Our target was a TlpA family protein disulfide reductase from a Gammaproteobacteria bacterium.

Target sequence: MNSIRHMTTMVTLLAALLGATPLFANDAAISWNLQTAAGDTISFPDQRDGPAILFFWASWCPYCKMLMPELQTIADEHPGGLTIYAINFRDDGDPAAYLRENGYTFTLLVKGGAVAEEYGIYGTPGLLIFNADNEQVFNLYDTIDQFETEVGTPEGLSHSEKAARKAPWWAEQIRAELEQLQPAE

Starting minibinder sequence: MKEEISEELLKDFKEDLKDAVENGQSEENILSMAPFYGLMYGFDNIDKLIEKMREIYEKYIEENK

The two are predicted to dock like this:
């Protein structure tokens, strides 16, 4: 415990420079192993040439259902350059059938509840974007207040109608972030 | 933060509840929506929200089954 005081003194000197170097926002890197529906293991962080989306979903989630066609359109815009891990949790349905029946090409990962919890994803949809160096650069939860400021929600809408309005706007936020994650030249 | 659970939150939950029950989802999965509803509506007493959602769930099941 007393050796920590020497580390604190060094951090204090570094803190005098914090106005120029915002380097202390990083938490310990989260890693996980999840299985596809077929039982293959996928590990993260992984090696990729482009960004990854971690999409936390359930087949019964209204906002997920409206967002998923938008995500498929985004995937089609980035052939071979974007990985979408569709991490399923809290789903008594058949998520593999849901992806197949709708033609979604995401990589399905099952039993993702513990992984969602590690990222602070406590409901669906959850969506995180990681760059090619496995740094997190986007969290969908950070956009919630911005939607109400920029678009707003008319009175009298059903929950599915609210989801159908929000999903295209969320897609624009995701697309804007991906555009900032420049491809290698 | 909100002190009371909004009527709009409860309206949306009742709509989702109907669809989730028809989809065969368990009570546990349905009530797990509470933290996301809390985020969306700015209500942070999740235990109180779960308690209210459970009450609505139980009433719905009794009335429809």
């Amino acid at each position: 415990m007393n050796s920590i005081r020497h580390m604190t003194t060094m951090v204090t000197l570094l803190a005098a420079l914090l106005g120029a170097t915002p380097l202390f926002a990083n938490d310990a890197a989260i890693s996980w192993n999840l299985q596809t529906a077929a039982g293959d293991t996928i590990s993260f962080p992984d090696q990729r040439d482009g960004p990854a989306i971690l999409f936390f979903w359930a087949s019964w989630c209204p906002y997920c259902k409206m967002l998923m066609p938008e995500l498929q359109t985004i995937a089609d815009e980035h052939p071979g350059g974007l990985t979408i891990y569709a991490i399923n949790f809290r789903d008594d349905g058949d998520p593999a059938a849901y992806l197949r029946e709708n033609g979604y090409t995401f990589t399905l990962l099952v039993k993702g509840g513990a992984v969602a919890e590690e990222y602070g994803i406590y409901g669906t949809p959850g969506l995180l974007i990681f760059n090619a160096d496995n740094e997190q650069v986007f969290n969908l939860y950070d956009t919630i207040d911005q939607f109400e400021t920029e678009v707003g929600t008319p009175e009298g809408l059903s929950h599915s109608e609210k989801a159908a309005r929000k999903a295209p706007w969320w897609a624009e936020q995701i697309r804007a972030e991906l555009e900032q994650l420049q491809p290698a030249e | 933060m909100k002190e009371e659970i909004s009527e709009e939150l409860l309206k949306d939950f009742k709509e989702d509840l109907k669809d989730a029950v028809e989809n065969g989802q368990s009570e546990e999965n349905i009530l797990s929506m509470a933290p996301f509803y809390g985020l969306m509506y700015g209500f942070d007493n999740i235990d109180k929200l779960i308690e209210k959602m459970r009450e609505i769930y139980e009433k719905y099941i009794e009335e429809n089954k």

Nothing here was measured; every structure and binding effect was predicted by computation.

## Round 1: M33Q

M33Q was predicted to favor binding. In the binder's second helix, methionine had simply rested against target W60. Glutamine kept that contact, reached target G123, and hydrogen-bonded to both the backbone and side chain of target T124. An amide probably satisfied polar groups that methionine could not. This became our baseline.

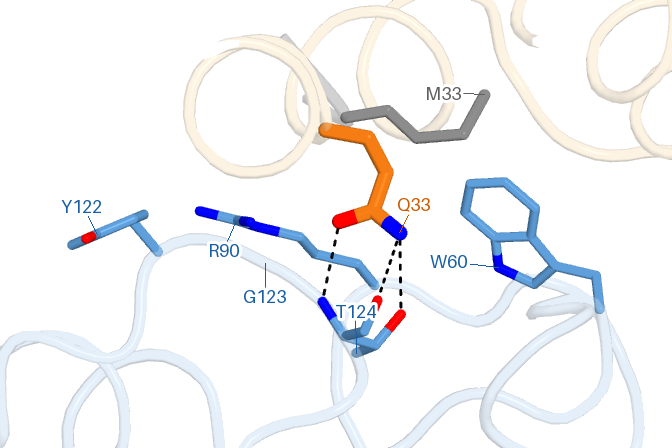
M33Q is shown with the old side chain gray, the new one orange, and target residues including W60, G123 and T124 blue. The close-ups each come from a single predicted structure, whose polar contacts are dashed; only those that persist from model to model count as bonds in the text.

## Round 2: L39I

With L39I, the modelled interaction lost strength against the baseline. This second-helix position still touched target Y141 and I144 but let go of Y122, while binder F36 lost target G123. Branching closer to the backbone may have spoiled the fit, so leucine stayed.

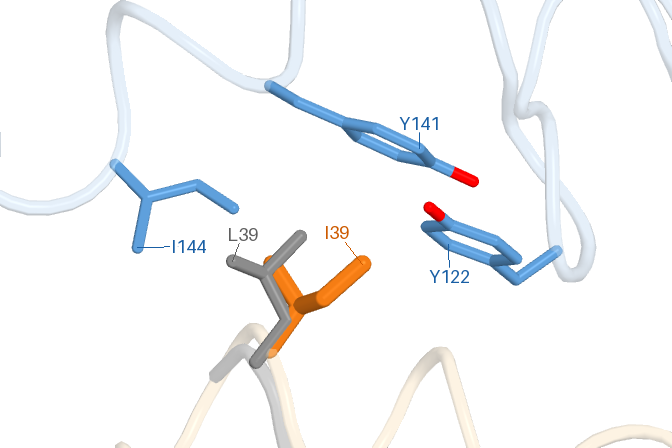
L39I appears beside target Y122, Y141 and I144.

## Round 3: F36Y

The predicted effect of F36Y was a reduction in binding. Either ring, projecting from the second helix, met target G123, T124, P125 and Y141. Elsewhere, though, binder N29 and S32 lost hydrogen bonds to target R90, and binder M40 lost target Y63. Perhaps accommodating the hydroxyl shifted the helix.

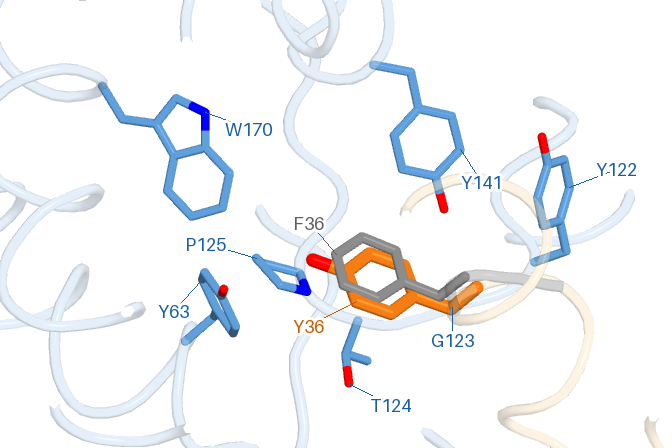
F36Y is shown with target residues including G123, T124, P125 and Y141.

## Round 4: Q33N

So what about Q33N? It was predicted to bind worse than the baseline. Asparagine retained target W60 and the hydrogen bond to the T124 backbone, but missed G123 and the T124 side chain. The same amide, one carbon shorter, apparently lacked the reach.

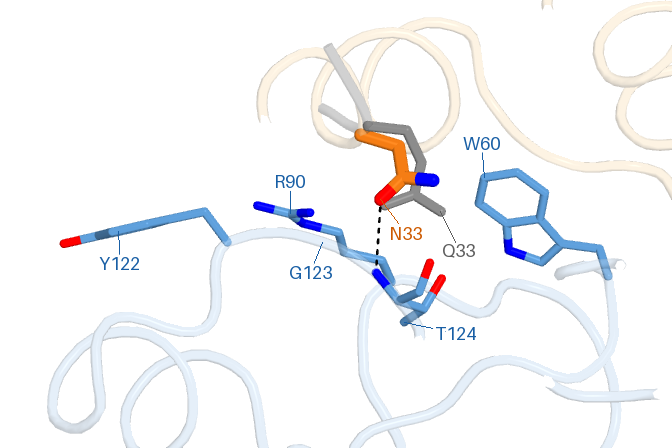
Q33N faces target W60, G123 and T124.

## Round 5: Q25V/N29R/P35K/F36L

Q25V/N29R/P35K/F36L was computed to be strongly unfavorable for binding. In the binder's loop, valine gave up hydrogen bonds to target W60, D91 and D92. Along the second helix, R29 traded hydrogen bonds for a salt bridge to target D92, K35 stayed against target Y122, and L36 lost target T124 and P125. This round alone could not apportion the blame.

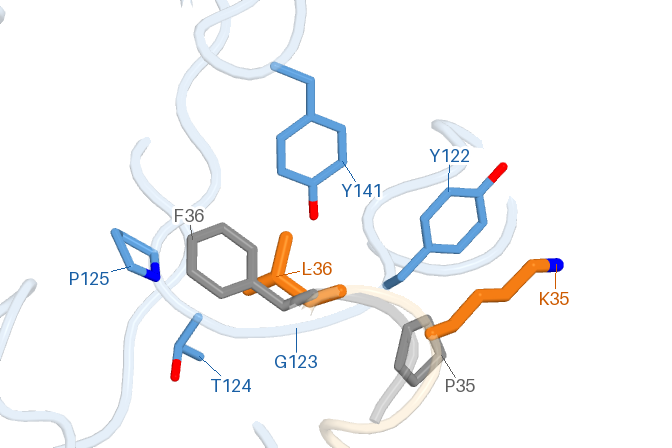
F36L and P35K appear near target Y122, P125 and Y141.

## Round 6: F36L

With F36L alone, the predicted interaction fell far below the baseline. Leucine lost target P125, and binder M40 came away from target I144 and K166. That suggested a need for phenylalanine's broad, flat ring, and made F36L a likely contributor to the previous result.

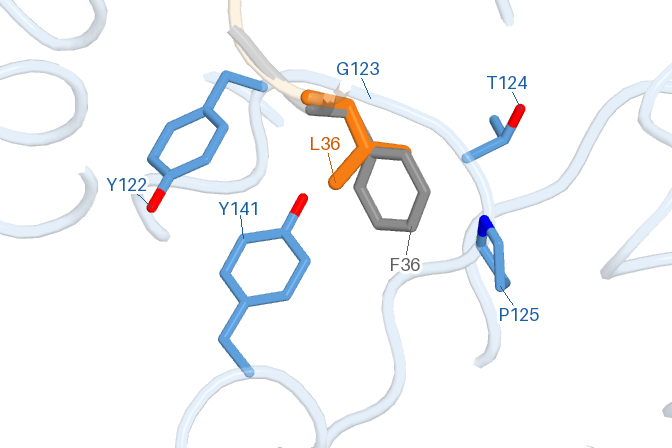
F36L is shown against target G123, T124, P125 and Y141.

## Round 7: D16V/G38A/M40L/N45D

The computed effect of D16V/G38A/M40L/N45D on binding was an improvement. In the first helix, V16 still leaned on target H159 but gave up its hydrogen bond, while binder Y37 gained one to that histidine. In the second helix, L40 kept target Y63 and I144 but lost K166, and Q33 lost target G123.

Neither A38 in that helix nor D45 in a binder loop touched the target consistently, although alanine may have steadied the helix. No mutation could claim individual credit, and all four entered the baseline.

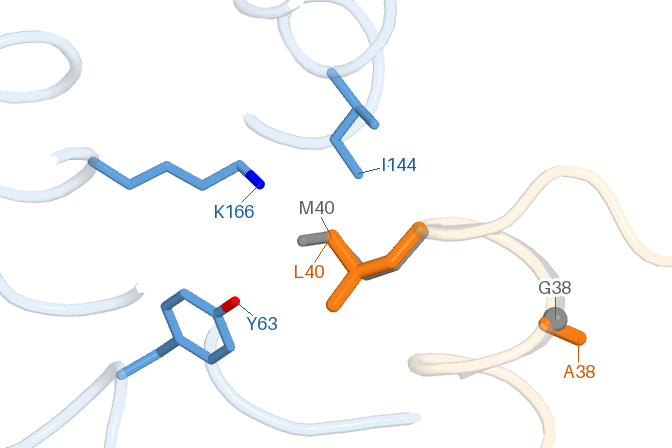
M40L and G38A appear with target Y63, I144 and K166.

## Round 8: N23L

Here was the story with N23L: predicted binding stayed about the same. Asparagine in the first helix had only grazed target W60, whereas leucine settled against it. The extra nonpolar contact brought no clear benefit, so the baseline kept asparagine.

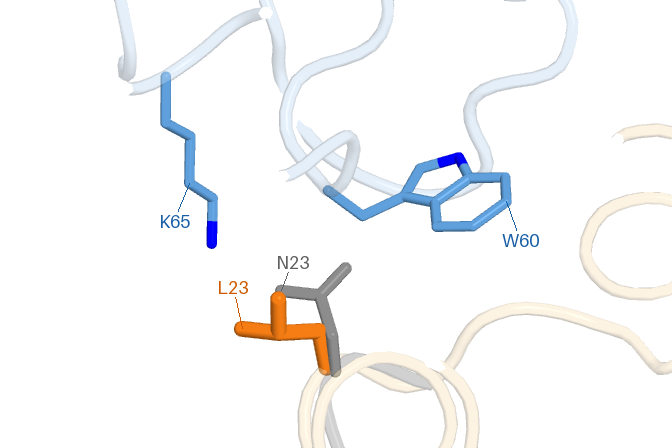
N23L is shown near target W60 and K65.

## Round 9: Q25A

Q25A was predicted to be highly unfavorable for binding. Alanine still touched target W60, but the hydrogen bonds to W60, D91 and the D92 backbone vanished. Binder N29 gained contact with target W60 as binder A20 lost it. Glutamine's polar network seemed to anchor this binder loop.

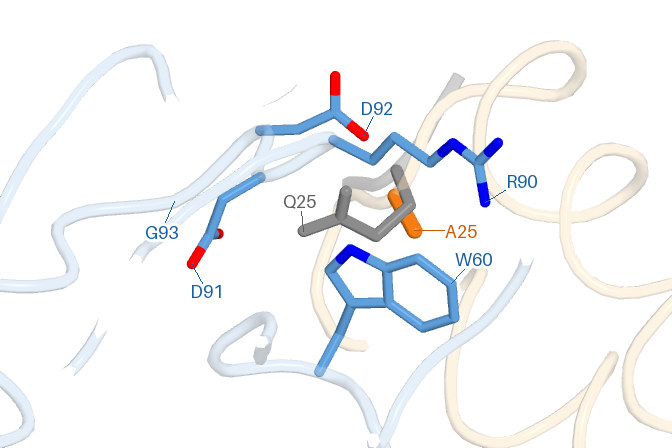
Q25A appears beside target W60, D91 and D92.

## Round 10: Y41R

The Y41R variant lost a great deal of modelled binding strength against the baseline. This second-helix tyrosine had hydrogen-bonded to target K162. Arginine instead put a positive charge beside that lysine, probably causing repulsion. A new hydrogen bond from binder E15 to the target S160 backbone did not compensate.

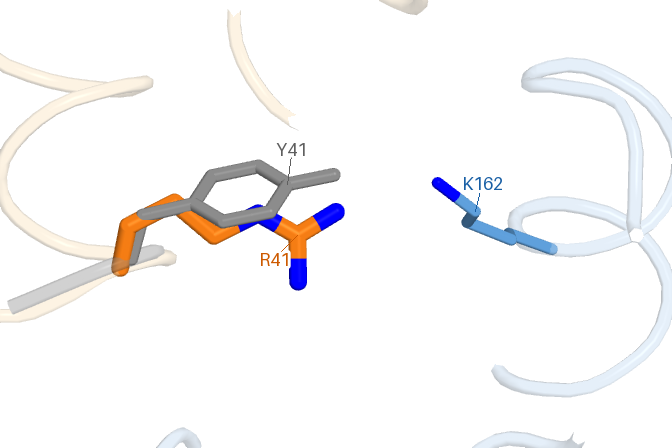
Y41R is shown next to target K162.

## Round 11: E15F

Judged against the baseline, E15F reduced predicted binding. The new first-helix ring touched target H159 but lost the hydrogen bond to its backbone, along with contact with S158. Binder K11 lost its bond to target L157, and binder D12 its salt bridge to target K162. Fresh contacts elsewhere with target P62, Y63 and I144 were apparently a poor exchange.

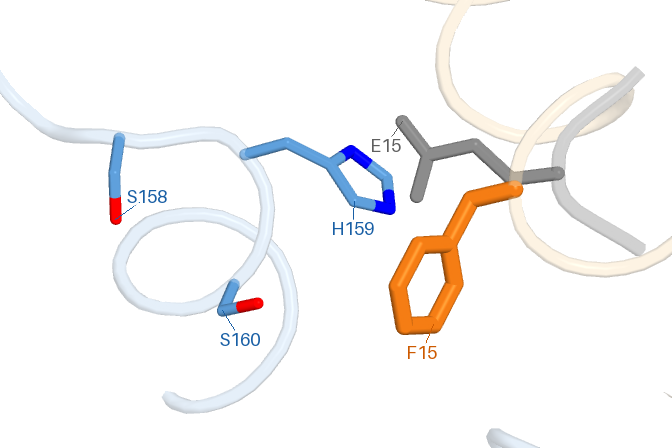
E15F appears alongside target S158, H159 and S160.

## Round 12: E15L/A20V/Q25R/S32T

And E15L/A20V/Q25R/S32T? It was expected to bind far worse. In the first helix, L15 left target S158 and H159 for P62, and V20 lost target W60. Loop residue R25 replaced glutamine's network with a hydrogen bond to target S59 and a salt bridge to D91, while second-helix T32 added a hydrogen bond to target R90.

Binder K11 and D12 again lost their links to target L157 and K162, hinting that E15 helped position the first helix, though the other mutations clouded that reading.

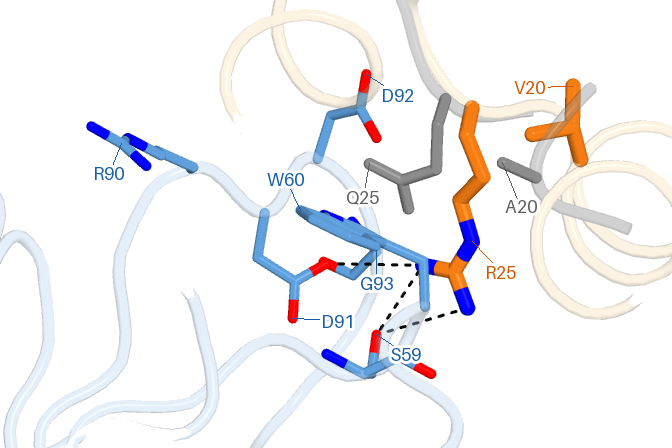
Q25R and A20V are shown with target S59, W60, D91 and D92.

## Round 13: Q33R

Q33R was strongly unfavorable for predicted binding. The binder could not be placed reliably, leaving no new contacts to interpret. Arginine may have been too long, or its charge unwelcome, where glutamine had fitted against target W60 and T124.

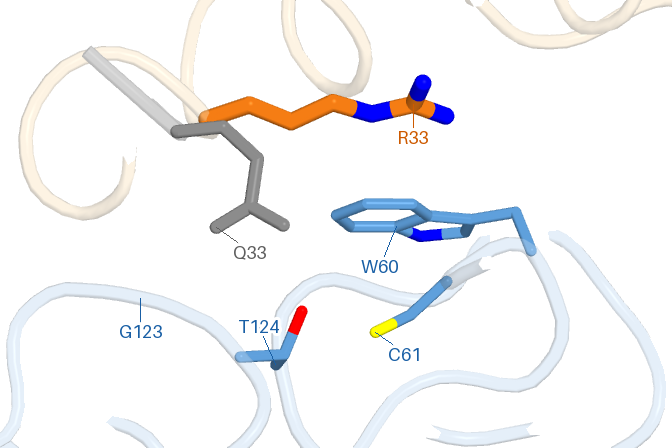
Q33R appears with target W60, C61, G123 and T124.

## Round 14: P35H

With P35H, the modelled interaction gained strength over the baseline. Histidine lay against target Y122, as proline had. Binder E28 gained a salt bridge to target R90 and binder F36 reached target W170, while binder S32 lost its hydrogen bond to R90, and binder F36 and L39 lost target G123 and I144, respectively.

These trades offered no simple explanation, but removing proline may have relaxed the second helix. The mutation joined the baseline.

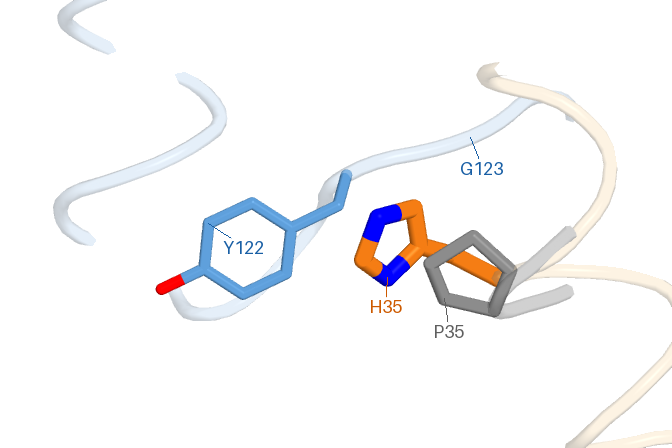
P35H is shown beside target Y122 and G123.

## Round 15: D12T/S26T/N29S/L40F

The effect of D12T/S26T/N29S/L40F was a large reduction in predicted binding, and no trustworthy arrangement emerged. In the baseline, binder D12 had paired with target K162, binder S26 and N29 had hydrogen-bonded to target D92, and binder L40 had nestled against target Y63, I144 and K166. Lost charge, altered reach or crowding could each have contributed.

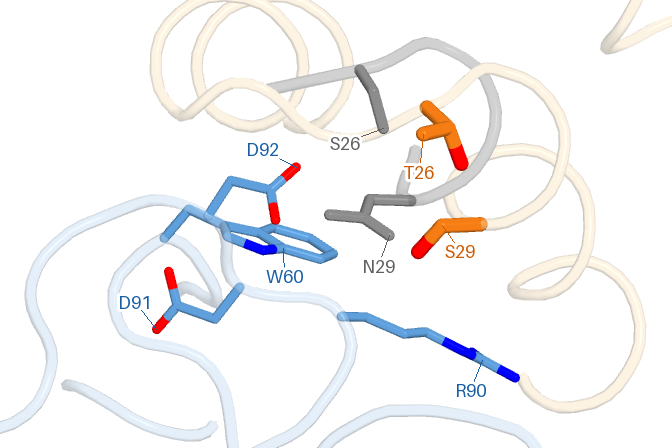
N29S and S26T appear near target W60, R90, D91 and D92.

## Round 16: A20E/I30M/Q33E/L39M

Here was the deal with A20E/I30M/Q33E/L39M: it was predicted to bind much worse. Binder E20 added a salt bridge to target K65, binder E33 kept the hydrogen bonds to target T124, and binder M39 reached target I144. Second-helix position 30 lost only a faint touch on target W60.

Elsewhere, binder Q25 stopped packing against target D92, and the binder's E28 salt bridge and Y37 hydrogen bond disappeared. Those losses, or the cost of burying a charge at binder position 33, might have outweighed the gains.

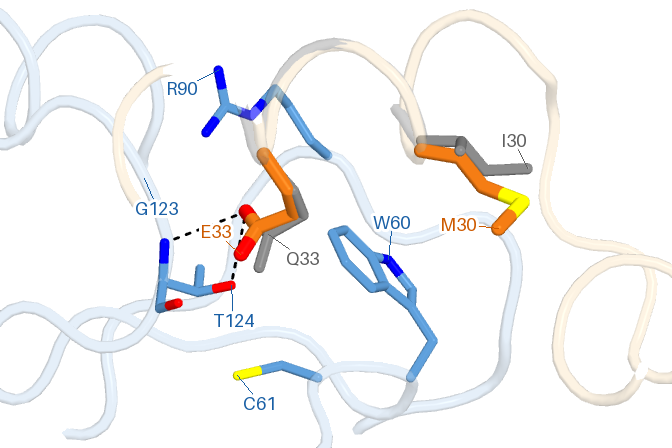
Q33E and I30M are shown with target W60, R90 and T124.

## Round 17: E8W/S26H/N29W/F36L

E8W/S26H/N29W/F36L was computed to be very unfavorable for binding, with no dependable placement on the target. The mutations replaced first-helix E8, which had formed a salt bridge with target K162, and put bulky rings where small polar residues had bonded to target D92. F36L had already hurt on its own, but its share here remained unknown.

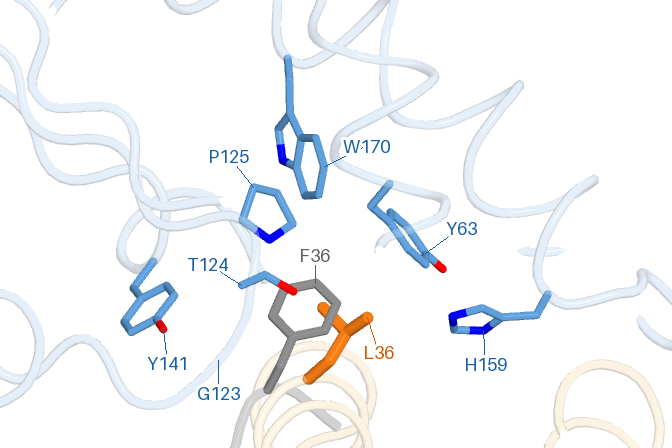
F36L appears among target Y63, T124, P125, Y141 and W170.

## The design and its lessons

The best design came from round 14 and carried D16V/M33Q/P35H/G38A/M40L/N45D. It was predicted to bind far better than the start, with a confidently modelled interface.

Final sequence: MKEEISEELLKDFKEVLKDAVENGQSEENILSQAHFYALLYGFDDIDKLIEKMREIYEKYIEENK

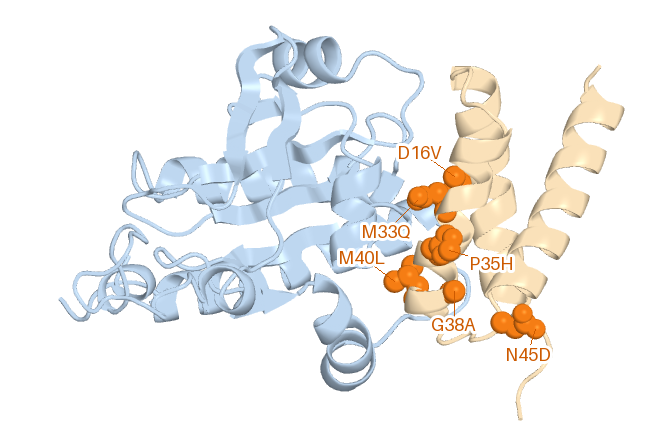
The whole final complex shows the target in pale blue, the binder in pale orange, and side chains that differ from the start as orange spheres.

So what did this target want? The predictions favored glutamine at binder positions 25 and 33, with the reach to hydrogen-bond around target W60, D92 and T124. They preferred phenylalanine at 36 against target P125 and Y141, leucine over isoleucine at 39, and histidine over proline at 35. Around target H159 and K162, they favored binder E15 and Y41, accompanied by acidic E8 and D12 and hydrogen-bonding Y37. Nonpolar V16 and L40 were supported only as part of a group.

The predictions argued against shortening either glutamine, putting arginine at binder position 33 or beside target K162, and replacing the plain ring at binder position 36 with leucine or tyrosine. Designs that added salt bridges or packing while giving up the established polar network generally fared worse.